Client: My target is the IIA component of the cellobiose-specific PTS system from Malacoplasma iowae, and I have a 78-residue minibinder for it.

Target sequence: MSFTYEKLAEVAFQIITFTGEAKSFAMLAIYAAKDKKFEEAKENIKKANENINKASEQHFDLIQKEASGETINVPLILMHAEDQLLSTQTLILMAEEMIDLHKKLAEK

Starting binder: GVLDPAGAALLAPLLAQVEDVADILLYARPDGPVNPEDIEDLIERFINVAVSMFEDPEERREAYQMLRRRFRRVLRRR

Predicted starting complex, target first:
């Protein structure tokens, strides 16, 4: 039995939501580092990563079901969600570099 | 509103997604485009997933209304 469009859209909505939260926490981490609140920055990076993990779990659940024999016809909304996942992972990496930069600046 | 600056920052990326989500749900369908009333259930499901990040009922209600207003504005142009 194949997934309906509505069920795949629900998965996409969850990925979009979790990546949106992760983006917000990554930006809050940068802002905290600018204010020299480096423990807060670290906590916000942790929250960003937790949300990326939740988004990635939605993706892996689809892979597992396809491996069990279910065919998945990927709608564009799900492809859009995967683009958000990749862009957010990049943003988190950049936020970590920005935190390190602000730490160096605070040492001077 | 009830949302403080941190709550608004959590919602901002989702508000930025509304136009793309609406366009995809309307126009990128397997059987061709649909009208706005045919996607109301999907819009409601998206908004409910999005606002689940807020545990406080008053914050959820404000976030819901903000997302609902943005969708209404975007769909009116279509």
């Amino acid at each position: 039995m194949s997934f309906t469009y509505e069920k795949l859209a629900e998965v996409a909505f969850q990925i979009i939501t979790f990546t949106g939260e992760a983006k917000s926490f990554a930006m809050l981490a940068i802002y905290a580092a600018k204010d020299k609140k480096f423990e807060e920055a670290k906590e916000n990076i942790k929250k960003a990563n937790e949300n990326i993990n939740k988004a990635s779990e939605q993706h892996f659940d689809l892979i597992q079901k396809e491996a069990s024999g279910e065919t998945i016809n990927v709608p564009l909304i799900l492809m859009h969600a995967e683009d958000q996942l990749l862009s957010t992972q990049t943003l988190i990496l950049m936020a970590e570099e920005m935190i390190d930069l602000h730490k160096k600046l605070a040492e001077k | 509103g009830v949302l403080d600056p941190a709550g608004a920052a959590l919602l901002a990326p989702l508000l930025a997604q509304v136009e793309d989500v609406a366009d995809i749900l309307l126009y990128a369908r397997p059987d061709g485009p649909v009208n706005p009333e045919d996607i109301e259930d999907l819009i409601e499901r998206f908004i409910n997933v999005a606002v689940s990040m807020f545990e406080d009922p008053e914050e959820r209600r404000e976030a819901y209304q903000m997302l609902r207003r943005r969708f209404r504005r975007v769909l009116r142009r279509r």

Where does the binder sit?

Consultant: On a helical face of the target. The binder's first helix runs past target S24, G20, I16, H80 and L76, a loop meets target Y5, and the second helix covers the area around target F13. All the structures and rankings here come from computation, and none is a laboratory measurement.

Client: What does P13V do in the first helix?

Consultant: It ranks better and becomes the parent sequence. Valine lies against target G20, as proline does, while nearby contacts shift: binder M53 gains target T17 and F18, and binder A9 loses a backbone hydrogen bond to target S24. Removing a proline may allow a more regular helix.

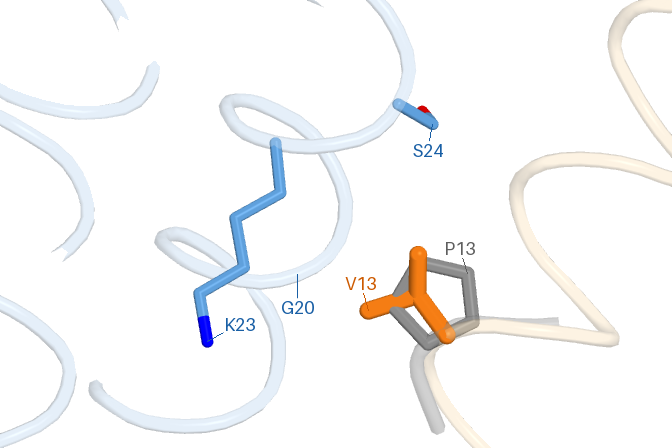
P13V is shown near target G20, K23 and S24, with the old side chain gray, the new one orange and target residues blue. Each close-up shows one of several predicted models, with close polar atoms joined by dashes; some don't hold up in repeat predictions, and the text doesn't count them.

Client: And A9V+D38E on top of that?

Consultant: This variant also ranks better, so both substitutions carry forward. Binder V9 rests on target S24 and L28, which alanine only grazes. In the second helix, binder E38 comes near the like-charged target E6. Valine's fuller fit seems the likelier benefit, but the effects aren't separated.

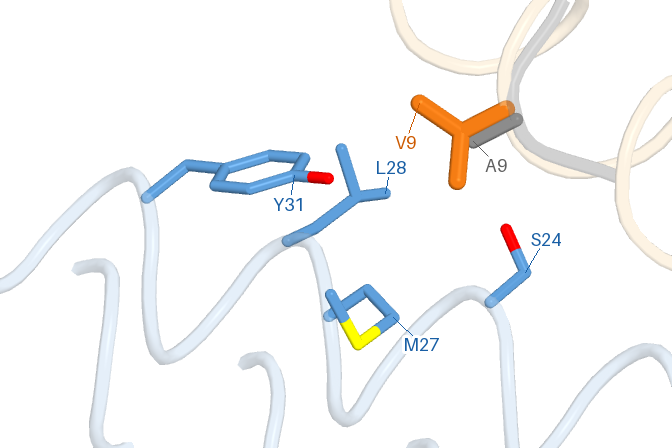
A9V is shown with target S24, M27, L28 and Y31.

Client: How does F46E fare in the second helix?

Consultant: Far worse. Binder F46 lies against target F13 and I16, and with glutamate there the binder has no reliable predicted placement. A charge probably suits this hydrophobic patch poorly.

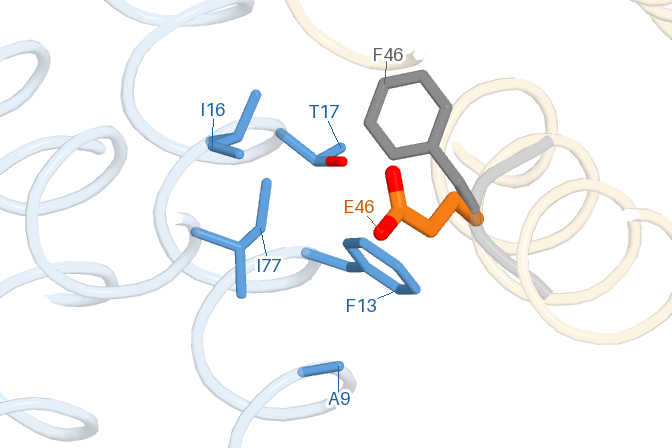
F46E is overlaid on the earlier design's pose, near target F13 and I16.

Client: What about I24W?

Consultant: It ranks far worse. Binder I24 nestles against target L76, I77 and H80, whereas the variant yields no trustworthy complex. Tryptophan is hydrophobic too, but presumably too bulky for the space.

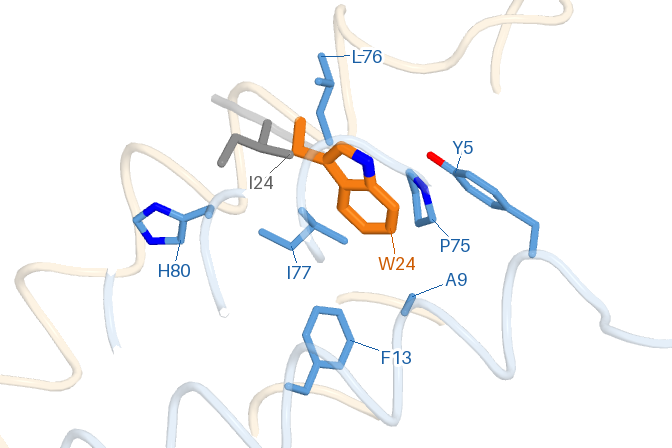
I24W is shown among target residues including L76, I77 and H80.

Client: And R29A, in the loop?

Consultant: The ranking is far worse. Binder R29 leans on target Y5 and forms a salt bridge with target E6. Alanine lacks both the reach and the charge, which may be why the binder's position becomes uncertain.

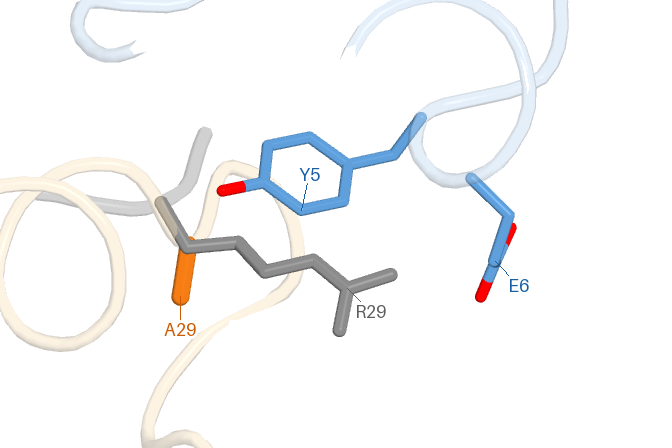
R29A is overlaid on the earlier design's pose, beside target Y5 and E6.

Client: What happens with I24P+L25M?

Consultant: That pair ranks far worse. In the parent sequence, I24 meets the target's L76, I77 and H80, and binder L25 meets target F13; the variant has no dependable docking. Proline could disrupt the helix, though methionine may share the blame.

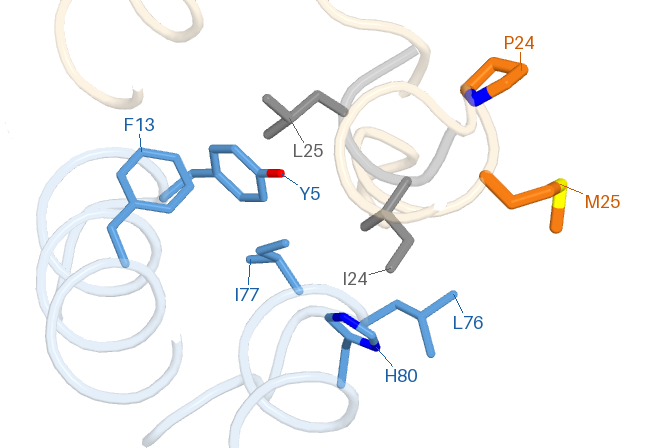
I24P+L25M is overlaid on the earlier design's pose, near target F13, L76, I77 and H80.

Client: What does A28N do?

Consultant: It ranks about the same and isn't kept. Asparagine retains alanine's contact with target L76 and adds a hydrogen bond to its backbone. Meanwhile binder R29 loses its salt bridge to target E6, and binder D41 approaches that like charge, possibly cancelling the gain.

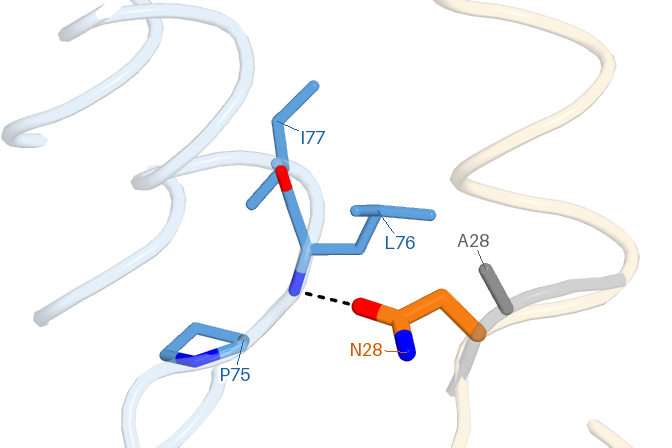
A28N is shown with target P75, L76 and I77.

Client: How about E38I?

Consultant: The rank is essentially unchanged, so binder E38 stays. Isoleucine removes the like-charge pairing with target E6 and only brushes that residue. Binder V21 and L25 gain packing, while binder Q17 trades its hydrogen bonds to target H80 and Q84 for bonding to the backbone of target I16.

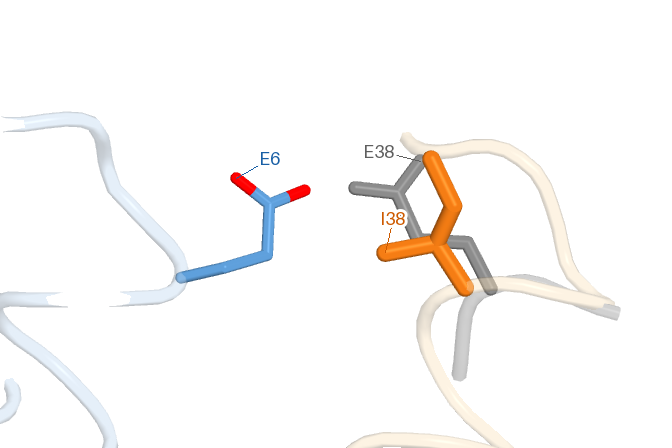
E38I is shown beside target E6.

Client: And A6E+L14F+R45K?

Consultant: They rank about level with the parent sequence and aren't adopted. Binder position 6 still touches target L28, binder F14 newly reaches target T17 and G20, and binder K45 adds a salt bridge to target E10. Losses elsewhere, including binder L10's backbone hydrogen bond to target S24, may offset these additions.

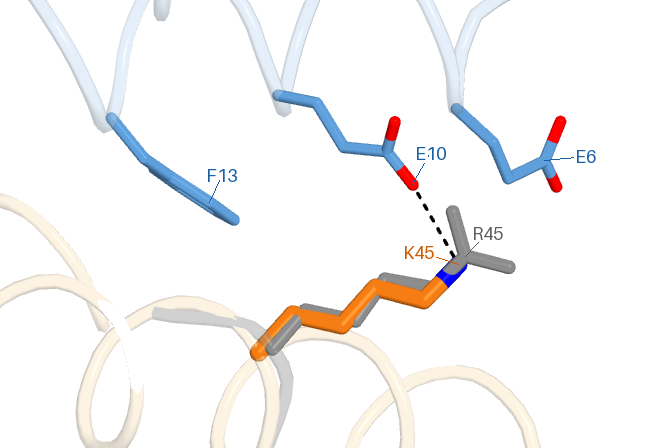
R45K is shown with target E6, E10 and F13.

Client: What comes of L25D+A28T?

Consultant: A far worse ranking. Binder position 25 loses its packing against target F13, position 28 loses target L76, and both new side chains merely skim the surface. Replacing a hydrophobic contact with a charge is a plausible cause, although neither substitution is tested alone.

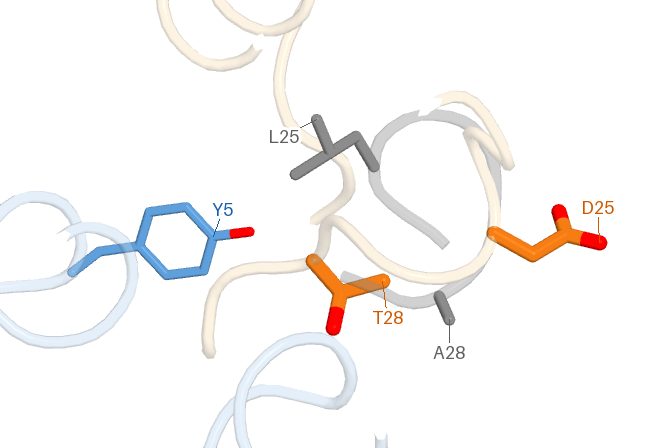
L25D+A28T is shown near target Y5, with the old binder overlaid on the new pose.

Client: What about F46Q?

Consultant: It ranks far worse. Without the ring against target F13 and I16, the prediction again settles on no convincing arrangement. Since glutamine is neutral, charge alone is unlikely to explain the glutamate result; this position appears to need hydrophobic packing.

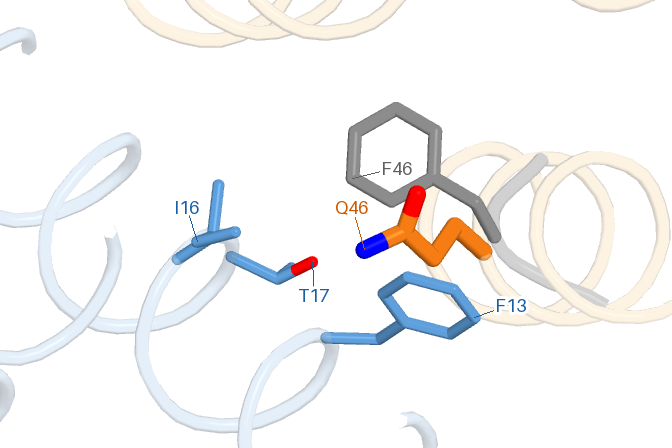
F46Q is overlaid on the earlier design's pose, near target F13, I16 and T17.

Client: How does L10F compare?

Consultant: It ranks better and joins the parent sequence. Binder F10 keeps leucine's packing against target E21 and S24 and extends to G20, though the backbone hydrogen bond to S24 goes. Glycine leaves an open patch on a helix, which a flat ring probably covers well.

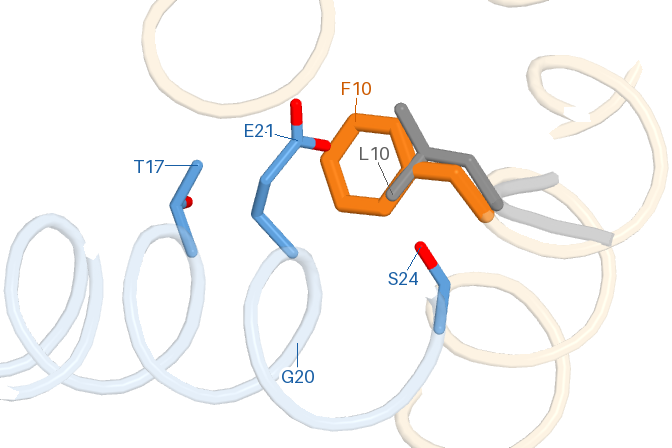
L10F is shown with target T17, G20, E21 and S24.

Client: And R45K by itself?

Consultant: There is no real change in rank, and arginine stays. Both side chains lie against target F13, and lysine adds a salt bridge to target E10. The contacts don't explain why that brings no benefit.

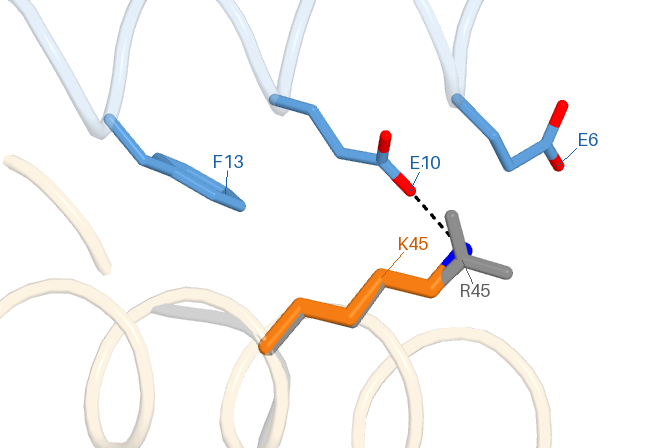
R45K is shown beside target E6, E10 and F13.

Client: What does F10D do?

Consultant: This variant ranks far worse. Aspartate forms a hydrogen bond with target S24, but gives up the ring's packing and puts a negative charge beside target E21. Lost coverage and repulsion probably both contribute.

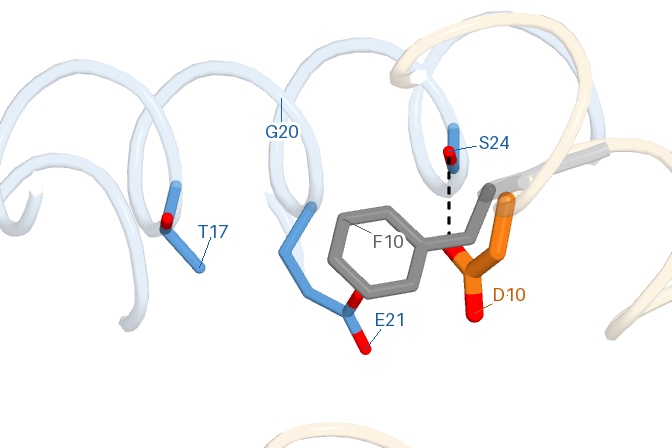
F10D is shown with target T17, G20, E21 and S24.

Client: And Q17L?

Consultant: Far worse than the parent sequence. Binder Q17 touches target I16 and forms hydrogen bonds with target H80 and Q84, while leucine hardly engages any of them. This spot seems to prefer a polar side chain, though the E38I variant suggests those particular bonds are replaceable.

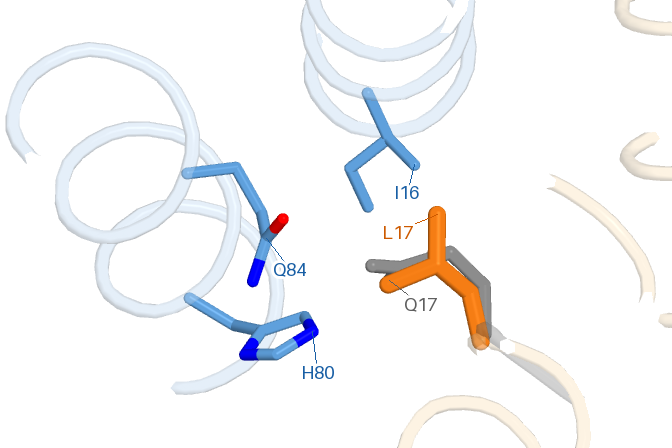
Q17L is shown with target I16, H80 and Q84.

Client: How does R29N+F46W fare?

Consultant: It ranks far worse. Binder N29 still meets target Y5, and binder W46 keeps target F13 and I16 while adding a hydrogen bond to T17. Binder V49 loses target F13, but such modest changes don't explain so large a drop or show which substitution causes it.

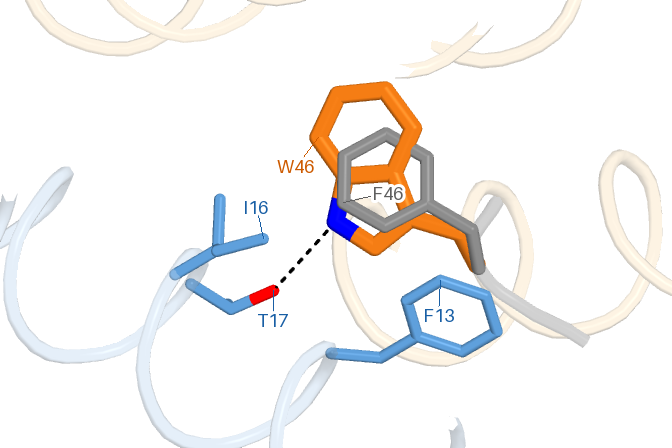
F46W is shown with target F13, I16 and T17.

Client: What about V9A+L42F+V49L?

Consultant: Together they rank worse. Binder position 9 shifts from target S24 to L28, and position 42 spreads from target Y5 onto E6, A9 and F13. Binder L49 keeps valine's partners, target F13 and Q14, while binder R45 loses F13. Crowding there or the smaller residue at position 9 could be responsible.

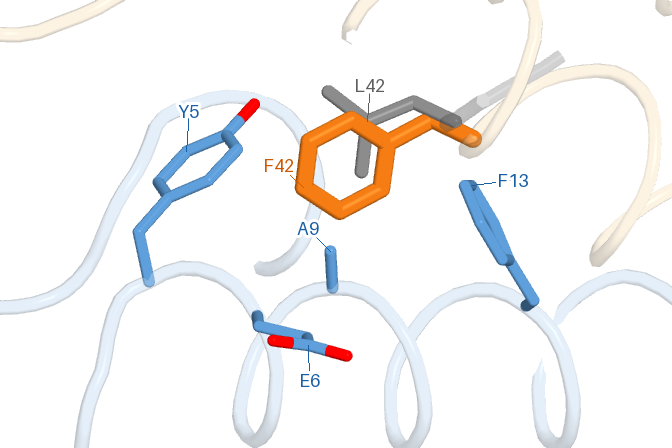
L42F is shown with target Y5, E6, A9 and F13.

Client: And F10D+R29Q+L42Y?

Consultant: That variant ranks far worse. Binder D10 swaps ring packing for a hydrogen bond to target S24, and binder Q29 lets go of target Y5, although binder Y42 reaches across target Y5, E6, A9 and F13. F10D alone causes a large drop, so the others are hard to judge.

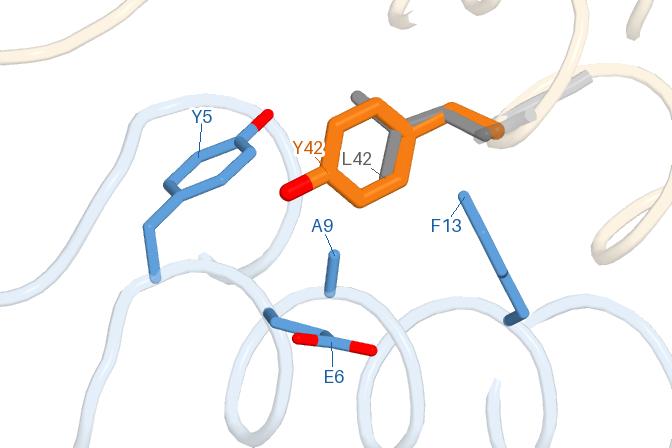
L42Y is shown with target Y5, E6, A9 and F13.

Client: What happens with P5R+Q17D+V34I?

Consultant: It ranks better, and all three carry forward. Binder R5 reaches target Y31, where proline has no lasting contact. Binder D17 keeps a hydrogen bond to target H80 and rests against it, but leaves target I16 and Q84. Loop position 34 stays off the interface. Arginine against an aromatic ring could help, but no substitution can be credited individually.

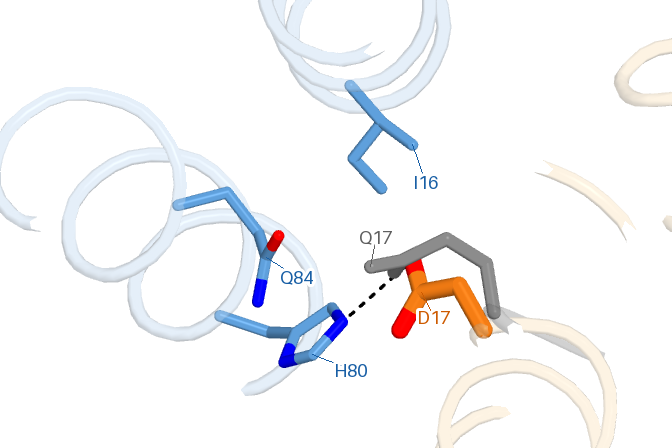
Q17D is shown with target I16, H80 and Q84.

Client: Which design is best overall?

Consultant: That one, which carries P5R+A9V+L10F+P13V+Q17D+V34I+D38E. It ranks far better than the starting binder, and its interface is predicted with confidence.

Final sequence: GVLDRAGAVFLAVLLADVEDVADILLYARPDGPINPEEIEDLIERFINVAVSMFEDPEERREAYQMLRRRFRRVLRRR

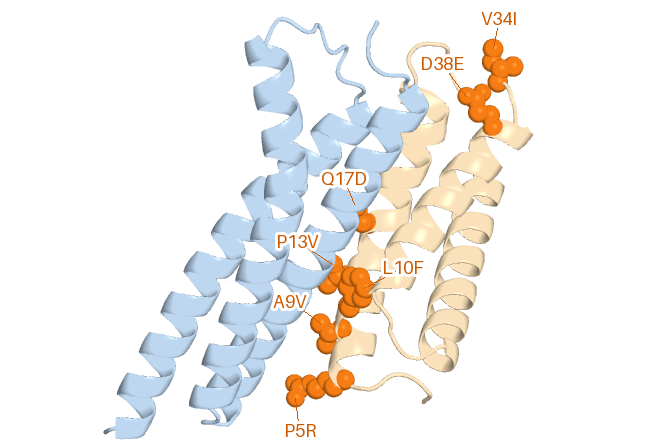
The final complex is shown with the target pale blue, the binder pale orange and the side chains that differ from the start as orange spheres.

Client: So what does this target want from a binder?

Consultant: The predictions favor a well-fitted hydrophobic center: binder F46 against target F13 and I16, supported by binder L25, L42 and V49, with binder I24 against target L76, I77 and H80. Along the target's G20 to L28 stretch, they favor an aromatic ring at binder position 10 and valine at 13, probably also at 9. They prefer a polar hydrogen-bonding residue at binder 17, facing target H80, and arginine at binder 29 against target Y5, perhaps also at binder 5 against target Y31.

On the binder, they disfavor glutamate or glutamine at 46, aspartate at 10, leucine at 17, tryptophan at 24 and alanine at 29. Proline at 24 and aspartate at 25 are suspect too, though seen only in combinations. Extra polar contacts at 28 or 45 bring no predicted advantage.